# Side-chain replacements in an antibody Fv against a DUF982 domain-containing protein

The target was a DUF982 domain-containing protein from the Brucella/Ochrobactrum group.

Target sequence: MEQVHWDDAVIIEIADGITQSVRTVADAENILLSQWNRFELNSLGAAIKACLLCSHDITSTEDARLAFQRAASTSGILV

Starting Fv, numbered sequentially along each chain: VH: QVQLQQSGPELEKPGASVKISCKASGYTSTKYFMNWVKQSHGKSLEWIGLINTDRAKPSYNQKFRGKATLTVDKSSSTAYMDLLSLTSEDSAVYFCARDLLSETYLDYWGSGTPVTVSS VL: DIELTQSPAIMSASPGEKVTMTCSASSSVYFVHWYQQKSGTSPKRWIYDTSKLASGVPGRFSGSGSGNSYSLTISSVEAEDDATYYCQQFGRELITFGSGTKVEIK

Structure prediction before any mutation:
Amino acid sequence: MEQVHWDDAVIIEIADGITQSVRTVADAENILLSQWNRFELNSLGAAIKACLLCSHDITSTEDARLAFQRAASTSGILV
Amino acid sequence: QVQLQQSGPELEKPGASVKISCKASGYTSTKYFMNWVKQSHGKSLEWIGLINTDRAKPSYNQKFRGKATLTVDKSSSTAYMDLLSLTSEDSAVYFCARDLLSETYLDYWGSGTPVTVSS
Amino acid sequence: DIELTQSPAIMSASPGEKVTMTCSASSSVYFVHWYQQKSGTSPKRWIYDTSKLASGVPGRFSGSGSGNSYSLTISSVEAEDDATYYCQQFGRELITFGSGTKVEIK
Repeated sequence: MEQVHWDDAVIIEIADGITQSVRTVADAENILLSQWNRFELNSLGAAIKACLLCSHDITSTEDARLAFQRAASTSGILV
Repeated sequence: QVQLQQSGPELEKPGASVKISCKASGYTSTKYFMNWVKQSHGKSLEWIGLINTDRAKPSYNQKFRGKATLTVDKSSSTAYMDLLSLTSEDSAVYFCARDLLSETYLDYWGSGTPVTVSS
Repeated sequence: DIELTQSPAIMSASPGEKVTMTCSASSSVYFVHWYQQKSGTSPKRWIYDTSKLASGVPGRFSGSGSGNSYSLTISSVEAEDDATYYCQQFGRELITFGSGTKVEIK
């Protein structure tokens, strides 16, 4: 688990008017696994997969970022 | 039409190695991972691992580290699995199966390659 | 490691009967997928994201569940449903398959 920050943070809404800036694969993974019911299931699975595979050096950090961003978008929480 | 064509049955002695192939056709392979699954005694399914066919980067189920090696030849769209140091416990049918990056299920499976290790 | 235990391991049914099988996870999972495998063939995707039918799957099949417990139901079984059904999860250790439920149609 690395502390690498992706340059373009993914900003999500955690409550009305309150946002969270997600900058690492580790934080994205934790959000997906612990807050899974906030996400549409298909995009949730895709994002979990991309983040976990990134942790195994199978996919890139940008692939993980894009998958997380897409999950946030399709779930209506992307800012 | 998607096809995953696997190499034919193998009969080997204990201690040998075998390399089985899975040739993919009918789709663009750069958006898919290739998985390998062991089926013992016609029942139990065990996931062996996957390989990112675009980056040639594998990930393994811990139980199969040191037993299986996954590779790919992008020019022929063929994935390979080497099984090392064969024992009778490796006798099984081995499937390749693909998934998209965006999916967590295996949507197409090869026909399977029987491997028999004589004891 | 997450283990998926399917119950029953083997069951018999007559055409027209309702059949239900379960997939129990050792820890909570987010969803399961199901595969059908007929004797001598490869598994086929059957139900995904817990409850969605793959293309071509008859409407008599349904999936449900959450957390630790998931089920596959056949509302009125037919002879062609004679097969083994496997559940699958995806998580930190990537893919795990269930132990399988063999359905025999008499």

All structures and effects described here came from prediction, and none was confirmed by experiment.

## Step 1: heavy-chain R55->E + light-chain F90->E + L94->H

In the starting design, which served as the first template, heavy-chain R55 hydrogen-bonded to the backbone of target I58 and T59. Light-chain F90 packed against target K49, and L94 against target L53. The template was predicted to bind far better than the variant and was retained. No reliable pose emerged, possibly because a charge reversal coincided with polar replacements at hydrophobic contacts.

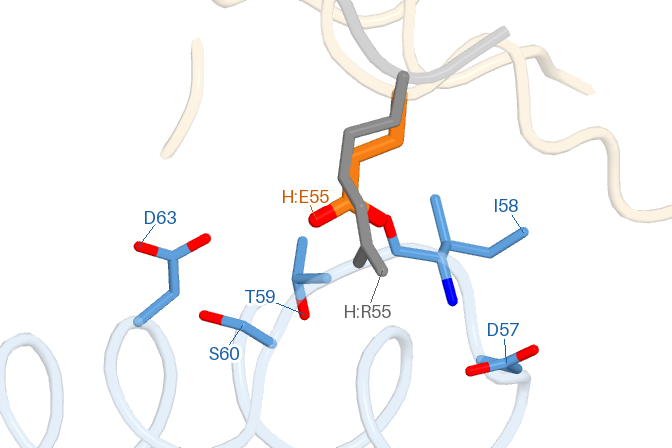
Heavy-chain R55->E, overlaid on the template pose near target D57, I58 and T59, with the old side chain gray, the new one orange and target residues blue. These views use one predicted model apiece and draw its polar contacts as dashes; the text follows the consensus of the predictions, so the two can differ.

## Step 2: heavy-chain F33->G + S102->V + light-chain F90->T

Heavy-chain F33 lay against target K49, L53 and T59, S102 grazed target N42 and A46, and light-chain F90 met target K49. Upon these replacements, the complex was predicted to form far less readily. The variant could not be placed with confidence; removing both rings may have left target K49 poorly enclosed.

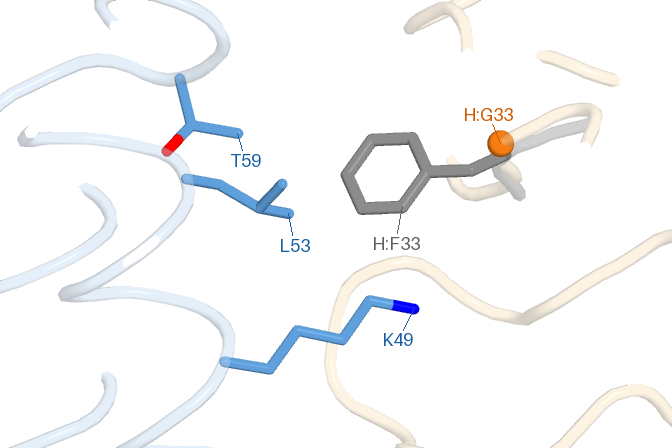
Heavy-chain F33->G beside target K49, L53 and T59.

## Step 3: heavy-chain S102->I + E103->Y + T104->H

In CDR-H3, S102 brushed the target, E103 hydrogen-bonded to target N42 and, through its backbone, to K49, and T104 rested on target G45 and K49. The replacements likely made a far looser binder. No credible pose resulted, perhaps because consecutive larger side chains crowded the target helix.

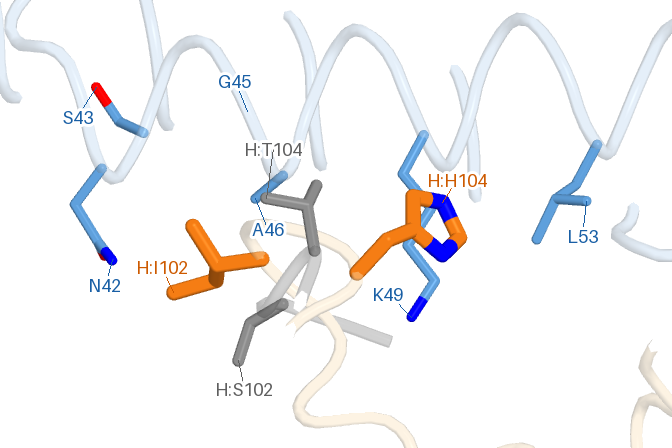
Heavy-chain T104->H and S102->I, overlaid on the template pose near target G45, A46 and K49.

## Step 4: heavy-chain E103->T + T104->Q + light-chain R92->H

Heavy-chain E103 and T104 engaged target N42, G45 and K49, while light-chain R92 formed a salt bridge with target E29. The template remained much the better predicted binder. The variant's position was unresolved, although a shorter, mostly neutral histidine would be a poor partner for target E29.

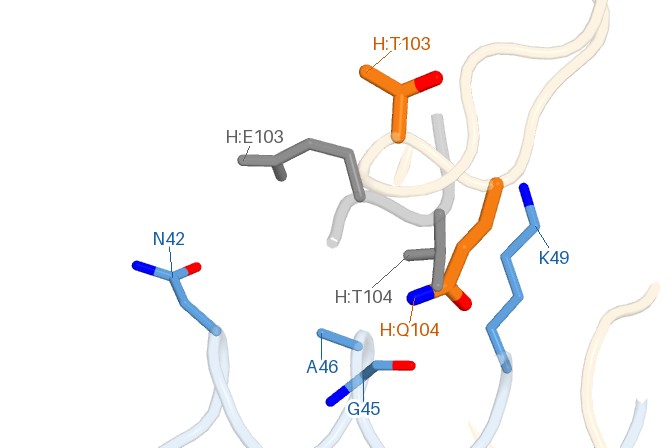
Heavy-chain T104->Q and E103->T near target N42, G45 and K49.

## Step 5: heavy-chain F33->L + N52->Y

Heavy-chain F33 covered target K49, L53 and T59, and N52 hydrogen-bonded to the backbone of target I58. With both replaced, the modelled complex formed more readily, and the variant became the template.

Heavy-chain L33 kept the contacts with target K49 and L53, while Y52 packed against target I58, T59 and D63 and hydrogen-bonded to D63. Heavy-chain R55 also engaged the target more broadly. The smaller leucine may have made room for the tyrosine, but their contributions were not separated.

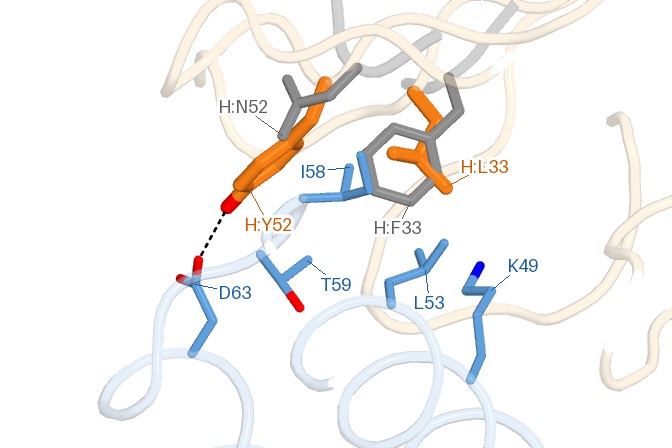
Heavy-chain F33->L and N52->Y with target K49, L53, I58, T59 and D63.

## Step 6: light-chain Y30->R + F31->H + F90->P

Light-chain Y30 touched target L33, F31 lay over target G45, and F90 met target K49 and L52. Replacing them was expected to loosen binding greatly. No dependable pose was found. Much hydrophobic surface had been removed, and proline may also have distorted CDR-L3.

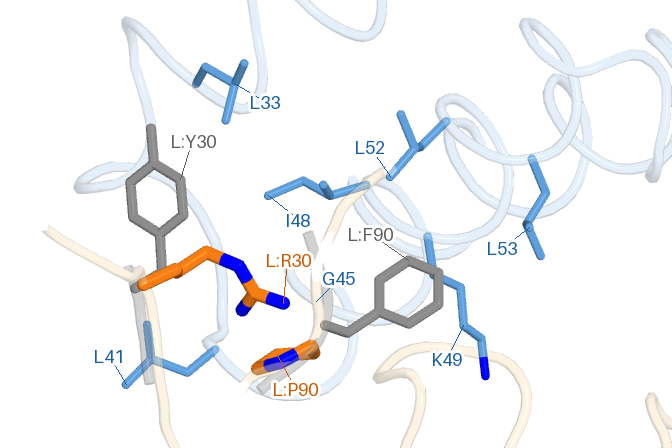
Light-chain Y30->R and F90->P, overlaid on the template pose near target L33, K49 and L52.

## Step 7: heavy-chain T53->P + light-chain Y30->K + V32->I

Of these residues, only light-chain Y30 made a steady contact, with target L33. The variant roughly matched the template in predicted binding and was not adopted. Light-chain K30 lay against target W36, L41 and L44, presumably through its aliphatic stem, while the other new residues stayed clear. Added packing by light-chain F31 may have offset lost heavy-chain bonds to target D63.

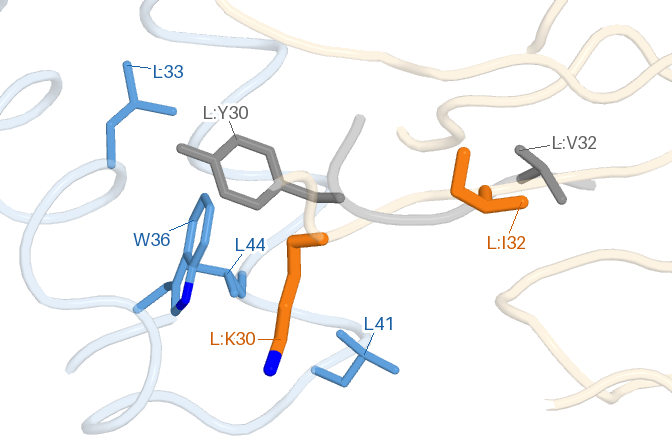
Light-chain Y30->K and V32->I near target L33, W36, L41 and L44.

## Step 8: heavy-chain S59->L + D99->H + light-chain R92->L

Heavy-chain S59 touched target I58, while heavy-chain D99 and light-chain R92 formed salt bridges with target K49 and E29, respectively. The resulting complex was computed to form less readily. Heavy-chain L59 reached target H56 and I58, and H99 hydrogen-bonded to target K49, but light-chain L92 only skimmed target L52. These neutral contacts probably did not compensate for the lost charge pairs.

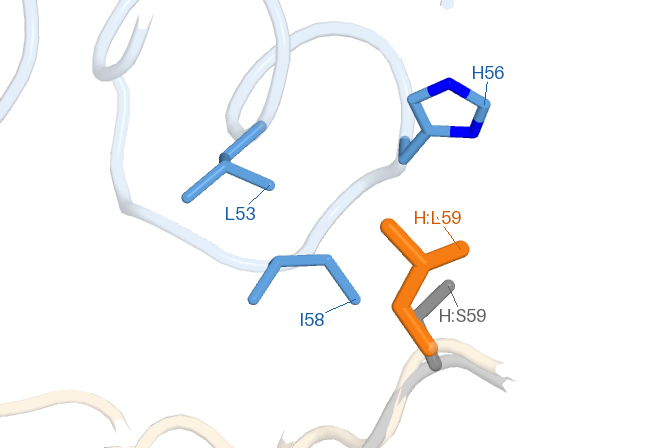
Heavy-chain S59->L beside target L53, H56 and I58.

## Step 9: heavy-chain R55->Y + light-chain Y30->D

Heavy-chain R55 bonded to the target backbone from D57 to T59 and paired with the D57 carboxylate; light-chain Y30 touched target L33. The replacements gave a much looser predicted binder. Heavy-chain Y55 scarcely reached target I58, and light-chain D30 sat against target W36 and L44. Either the lost arginine bonds or a carboxylate beside hydrophobic residues could have been responsible.

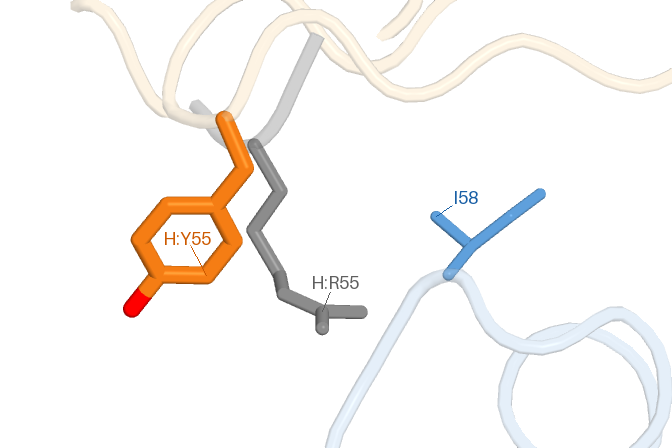
Heavy-chain R55->Y near target I58, with the old binder overlaid on the new pose.

## Step 10: heavy-chain L101->R + light-chain F90->S

Heavy-chain L101 packed against target A50, T59 and D63, and light-chain F90 against target K49 and L52. The template stayed far ahead in predicted binding. The variant had no trustworthy pose, plausibly because it removed nonpolar packing and introduced a positive charge near target K49.

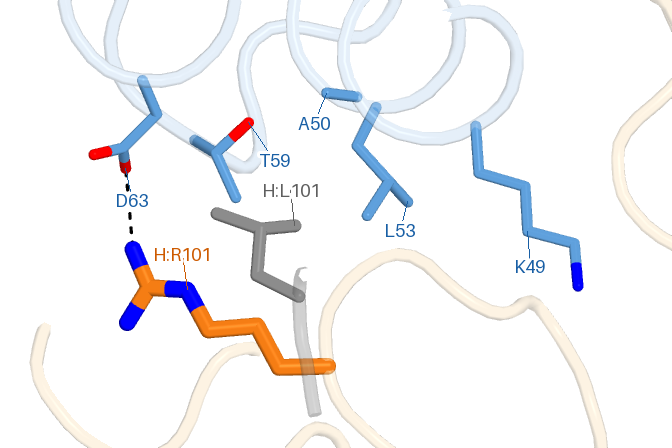
Heavy-chain L101->R among target K49, A50, T59 and D63.

## Step 11: heavy-chain Y52->L + light-chain F31->Y

Heavy-chain Y52 spanned target I58, T59 and D63, and light-chain F31 covered target G45. After replacement, the predicted complex formed much less readily. Light-chain Y31 added a contact with target L41, but heavy-chain L52 reached only target I58 and T59, and heavy-chain R55 lost its bonds to target D57. The ring at heavy-chain position 52 may have helped organize CDR-H2.

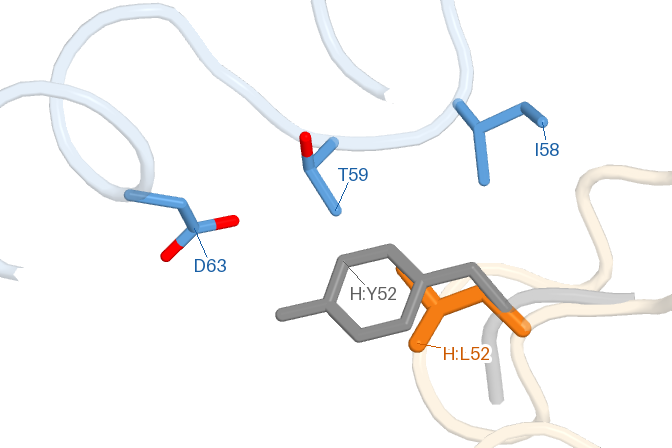
Heavy-chain Y52->L with target I58, T59 and D63.

## Step 12: heavy-chain K31->R + Y52->L

Heavy-chain K31 formed a salt bridge with target D63, which also accepted a hydrogen bond from Y52. These replacements likely made a looser binder. Heavy-chain R31 preserved the bridge, whereas L52 touched only target I58, and heavy-chain R55 again released target D57. The recurrence implicated Y52->L, although it was never tested alone.

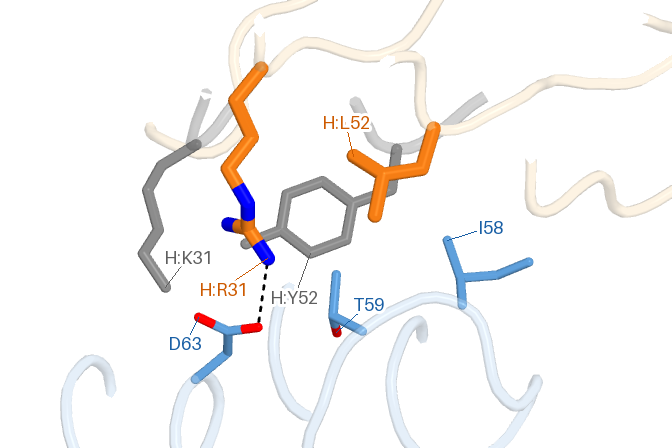
Heavy-chain Y52->L and K31->R near target I58, T59 and D63.

## Step 13: heavy-chain L33->W + T104->A

Heavy-chain L33 contacted target K49 and L53, and T104 contacted target G45. The template was by far the better binder in the prediction. No convincing pose was obtained; tryptophan may have crowded heavy-chain Y52, while alanine offered little surface for packing.

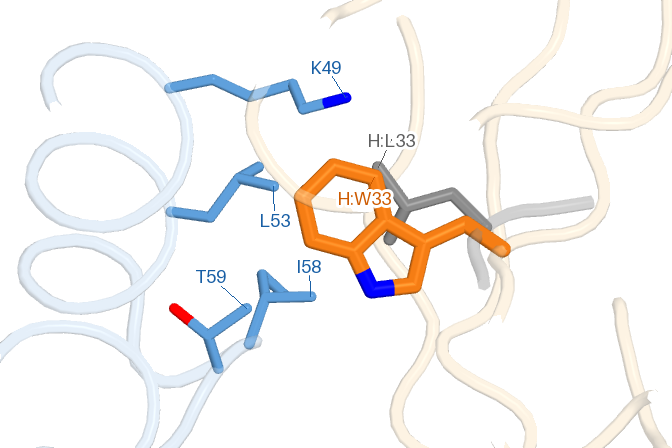
Heavy-chain L33->W, overlaid on the template pose near target K49, L53, I58 and T59.

## Step 14: heavy-chain L50->V + light-chain L94->V

Heavy-chain L50 lightly touched target L53 and I58, and light-chain L94 packed against target L52 and L53. Upon shortening both, the modelled complex formed far less readily. Heavy-chain V50 had no steady contact, and light-chain V94 only grazed target L52. Valine was apparently too short to reach this hydrophobic patch well.

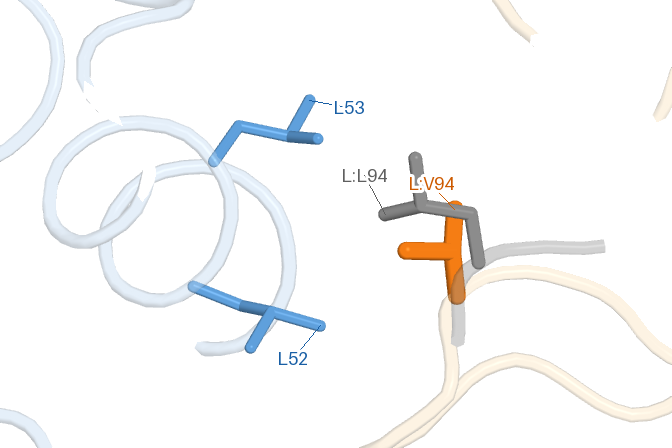
Light-chain L94->V beside target L52 and L53.

## Step 15: heavy-chain D99->S + T104->L

Heavy-chain D99 paired with target K49, and T104 lay on target G45. The replacements were predicted to make a far looser binder. The pose was uncertain, but serine could not have supplied the countercharge to target K49, which suggested a cause.

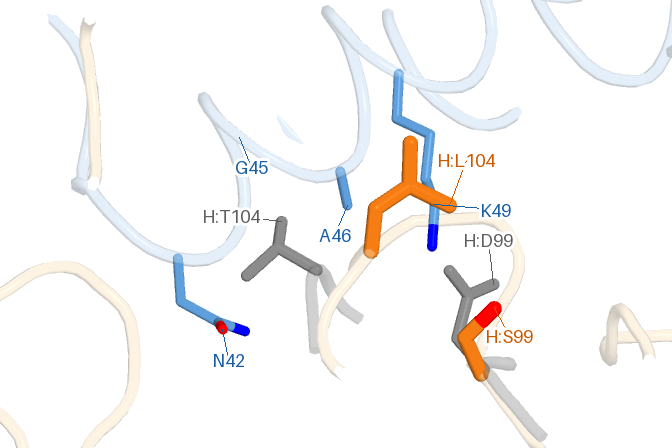
Heavy-chain T104->L and D99->S, overlaid on the template pose near target G45 and K49.

## Step 16: heavy-chain T104->L + light-chain Y30->K + I95->Y

Heavy-chain T104 touched target G45, light-chain Y30 touched target L33, and light-chain I95 had no steady contact. The variant was predicted to outperform the template and replaced it.

Heavy-chain L104 packed against target G45 and K49, light-chain K30 met target W36, and light-chain Y95 brushed target K49. Elsewhere, heavy-chain S59 gained a hydrogen bond to target H56. Fuller packing around target K49 may have helped, though no replacement was isolated. The tolerance of leucine here pointed to D99->S as the liability in step 15. Heavy-chain K31 and Y52 lost their bonds to target D63, which thus appeared dispensable.

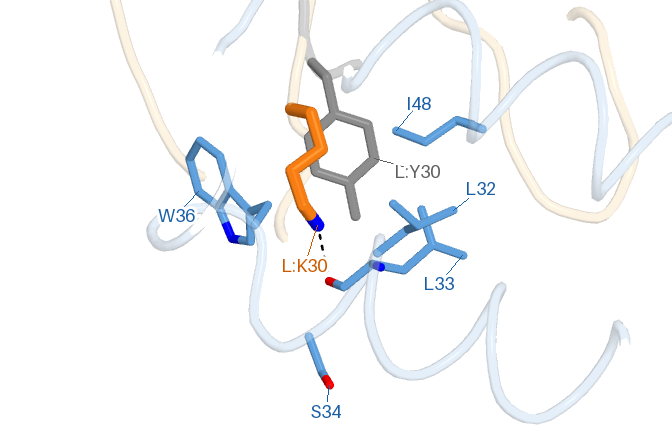
Light-chain Y30->K near target L33, S34, W36 and I48.

## Step 17: heavy-chain R55->Y + L101->N + light-chain F90->S

In this template, heavy-chain R55 only skimmed target I58, T59 and S60, and L101 skimmed target K49 and L53. Light-chain F90 still packed against target K49 and L52. The new complex was computed to form much less readily. Heavy-chain Y55 met target T59 and S60, but the other new residues made no steady contact. The pose shifted and heavy-chain D99 lost its salt bridge, possibly because light-chain F90 had steadied the arrangement.

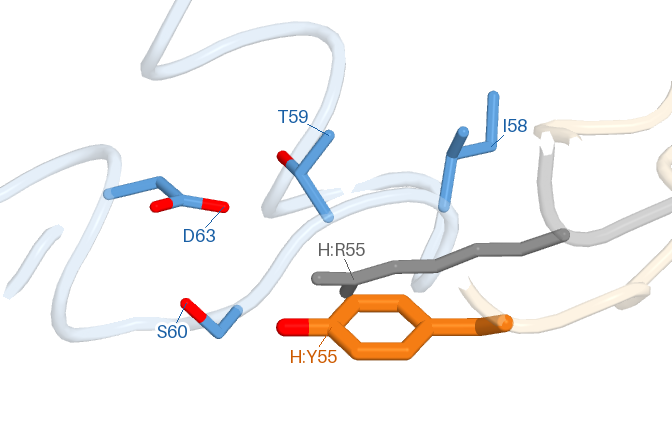
Heavy-chain R55->Y with target I58, T59, S60 and D63.

## Step 18: heavy-chain P58->A + L100->A + S102->D

Heavy-chain P58 grazed target I58, the L100 backbone hydrogen-bonded to target K49, and S102 brushed target G45, A46 and K49. The replacements likely made a tighter binder, which was adopted. Heavy-chain A58 remained peripheral, A100 kept the backbone bond, and D102 packed against target A46. These small changes did not clearly explain the gain, although extra negative charge near target K49 may have contributed.

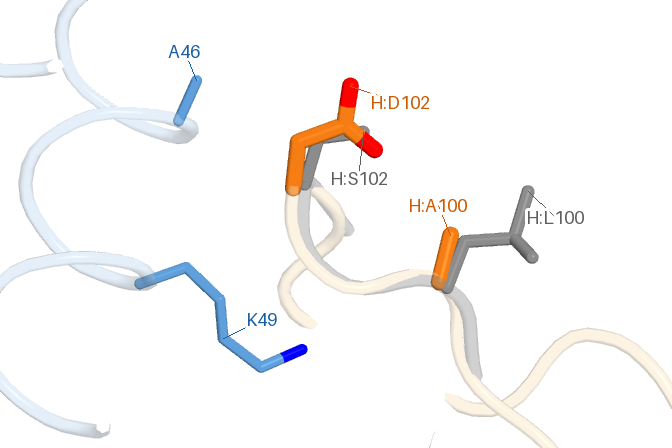
Heavy-chain S102->D and L100->A beside target A46 and K49.

## The final design and the requirements of the target

The best design combined the replacements of steps 5, 16 and 18. It had a confidently modelled interface and was predicted to bind far better than the starting Fv.

Final sequence: VH: QVQLQQSGPELEKPGASVKISCKASGYTSTKYLMNWVKQSHGKSLEWIGLIYTDRAKASYNQKFRGKATLTVDKSSSTAYMDLLSLTSEDSAVYFCARDALDELYLDYWGSGTPVTVSS VL: DIELTQSPAIMSASPGEKVTMTCSASSSVKFVHWYQQKSGTSPKRWIYDTSKLASGVPGRFSGSGSGNSYSLTISSVEAEDDATYYCQQFGRELYTFGSGTKVEIK

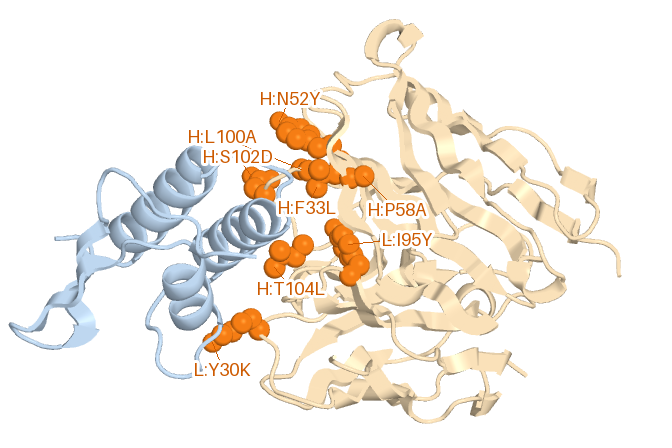
The final complex, with the target pale blue, the binder pale orange and side chains differing from the start as orange spheres.

The predictions favored an interface centered on target K49, with a carboxylate at heavy-chain position 99, backbone hydrogen bonds from heavy-chain positions 100 and 103, and packing by heavy-chain L104 and light-chain F90. Target L53, H56 and I58 suited leucines at heavy-chain positions 33 and 50 and light-chain position 94, together with tyrosine at heavy-chain position 52. Light-chain K30 and F31 covered the nonpolar surface around target L33, L41 and L44, while light-chain R92 and heavy-chain K57 supplied positive charges for target E29 and D57.

The predictions disfavored variants that replaced light-chain F90 or R92, removed the charge of heavy-chain D99, shortened the leucines to valine, or placed glycine or tryptophan at heavy-chain position 33. Replacements of heavy-chain Y52, R55, L101 and E103 also appeared only in poorer variants. Because every step combined replacements, these preferences remained inferences about individual positions.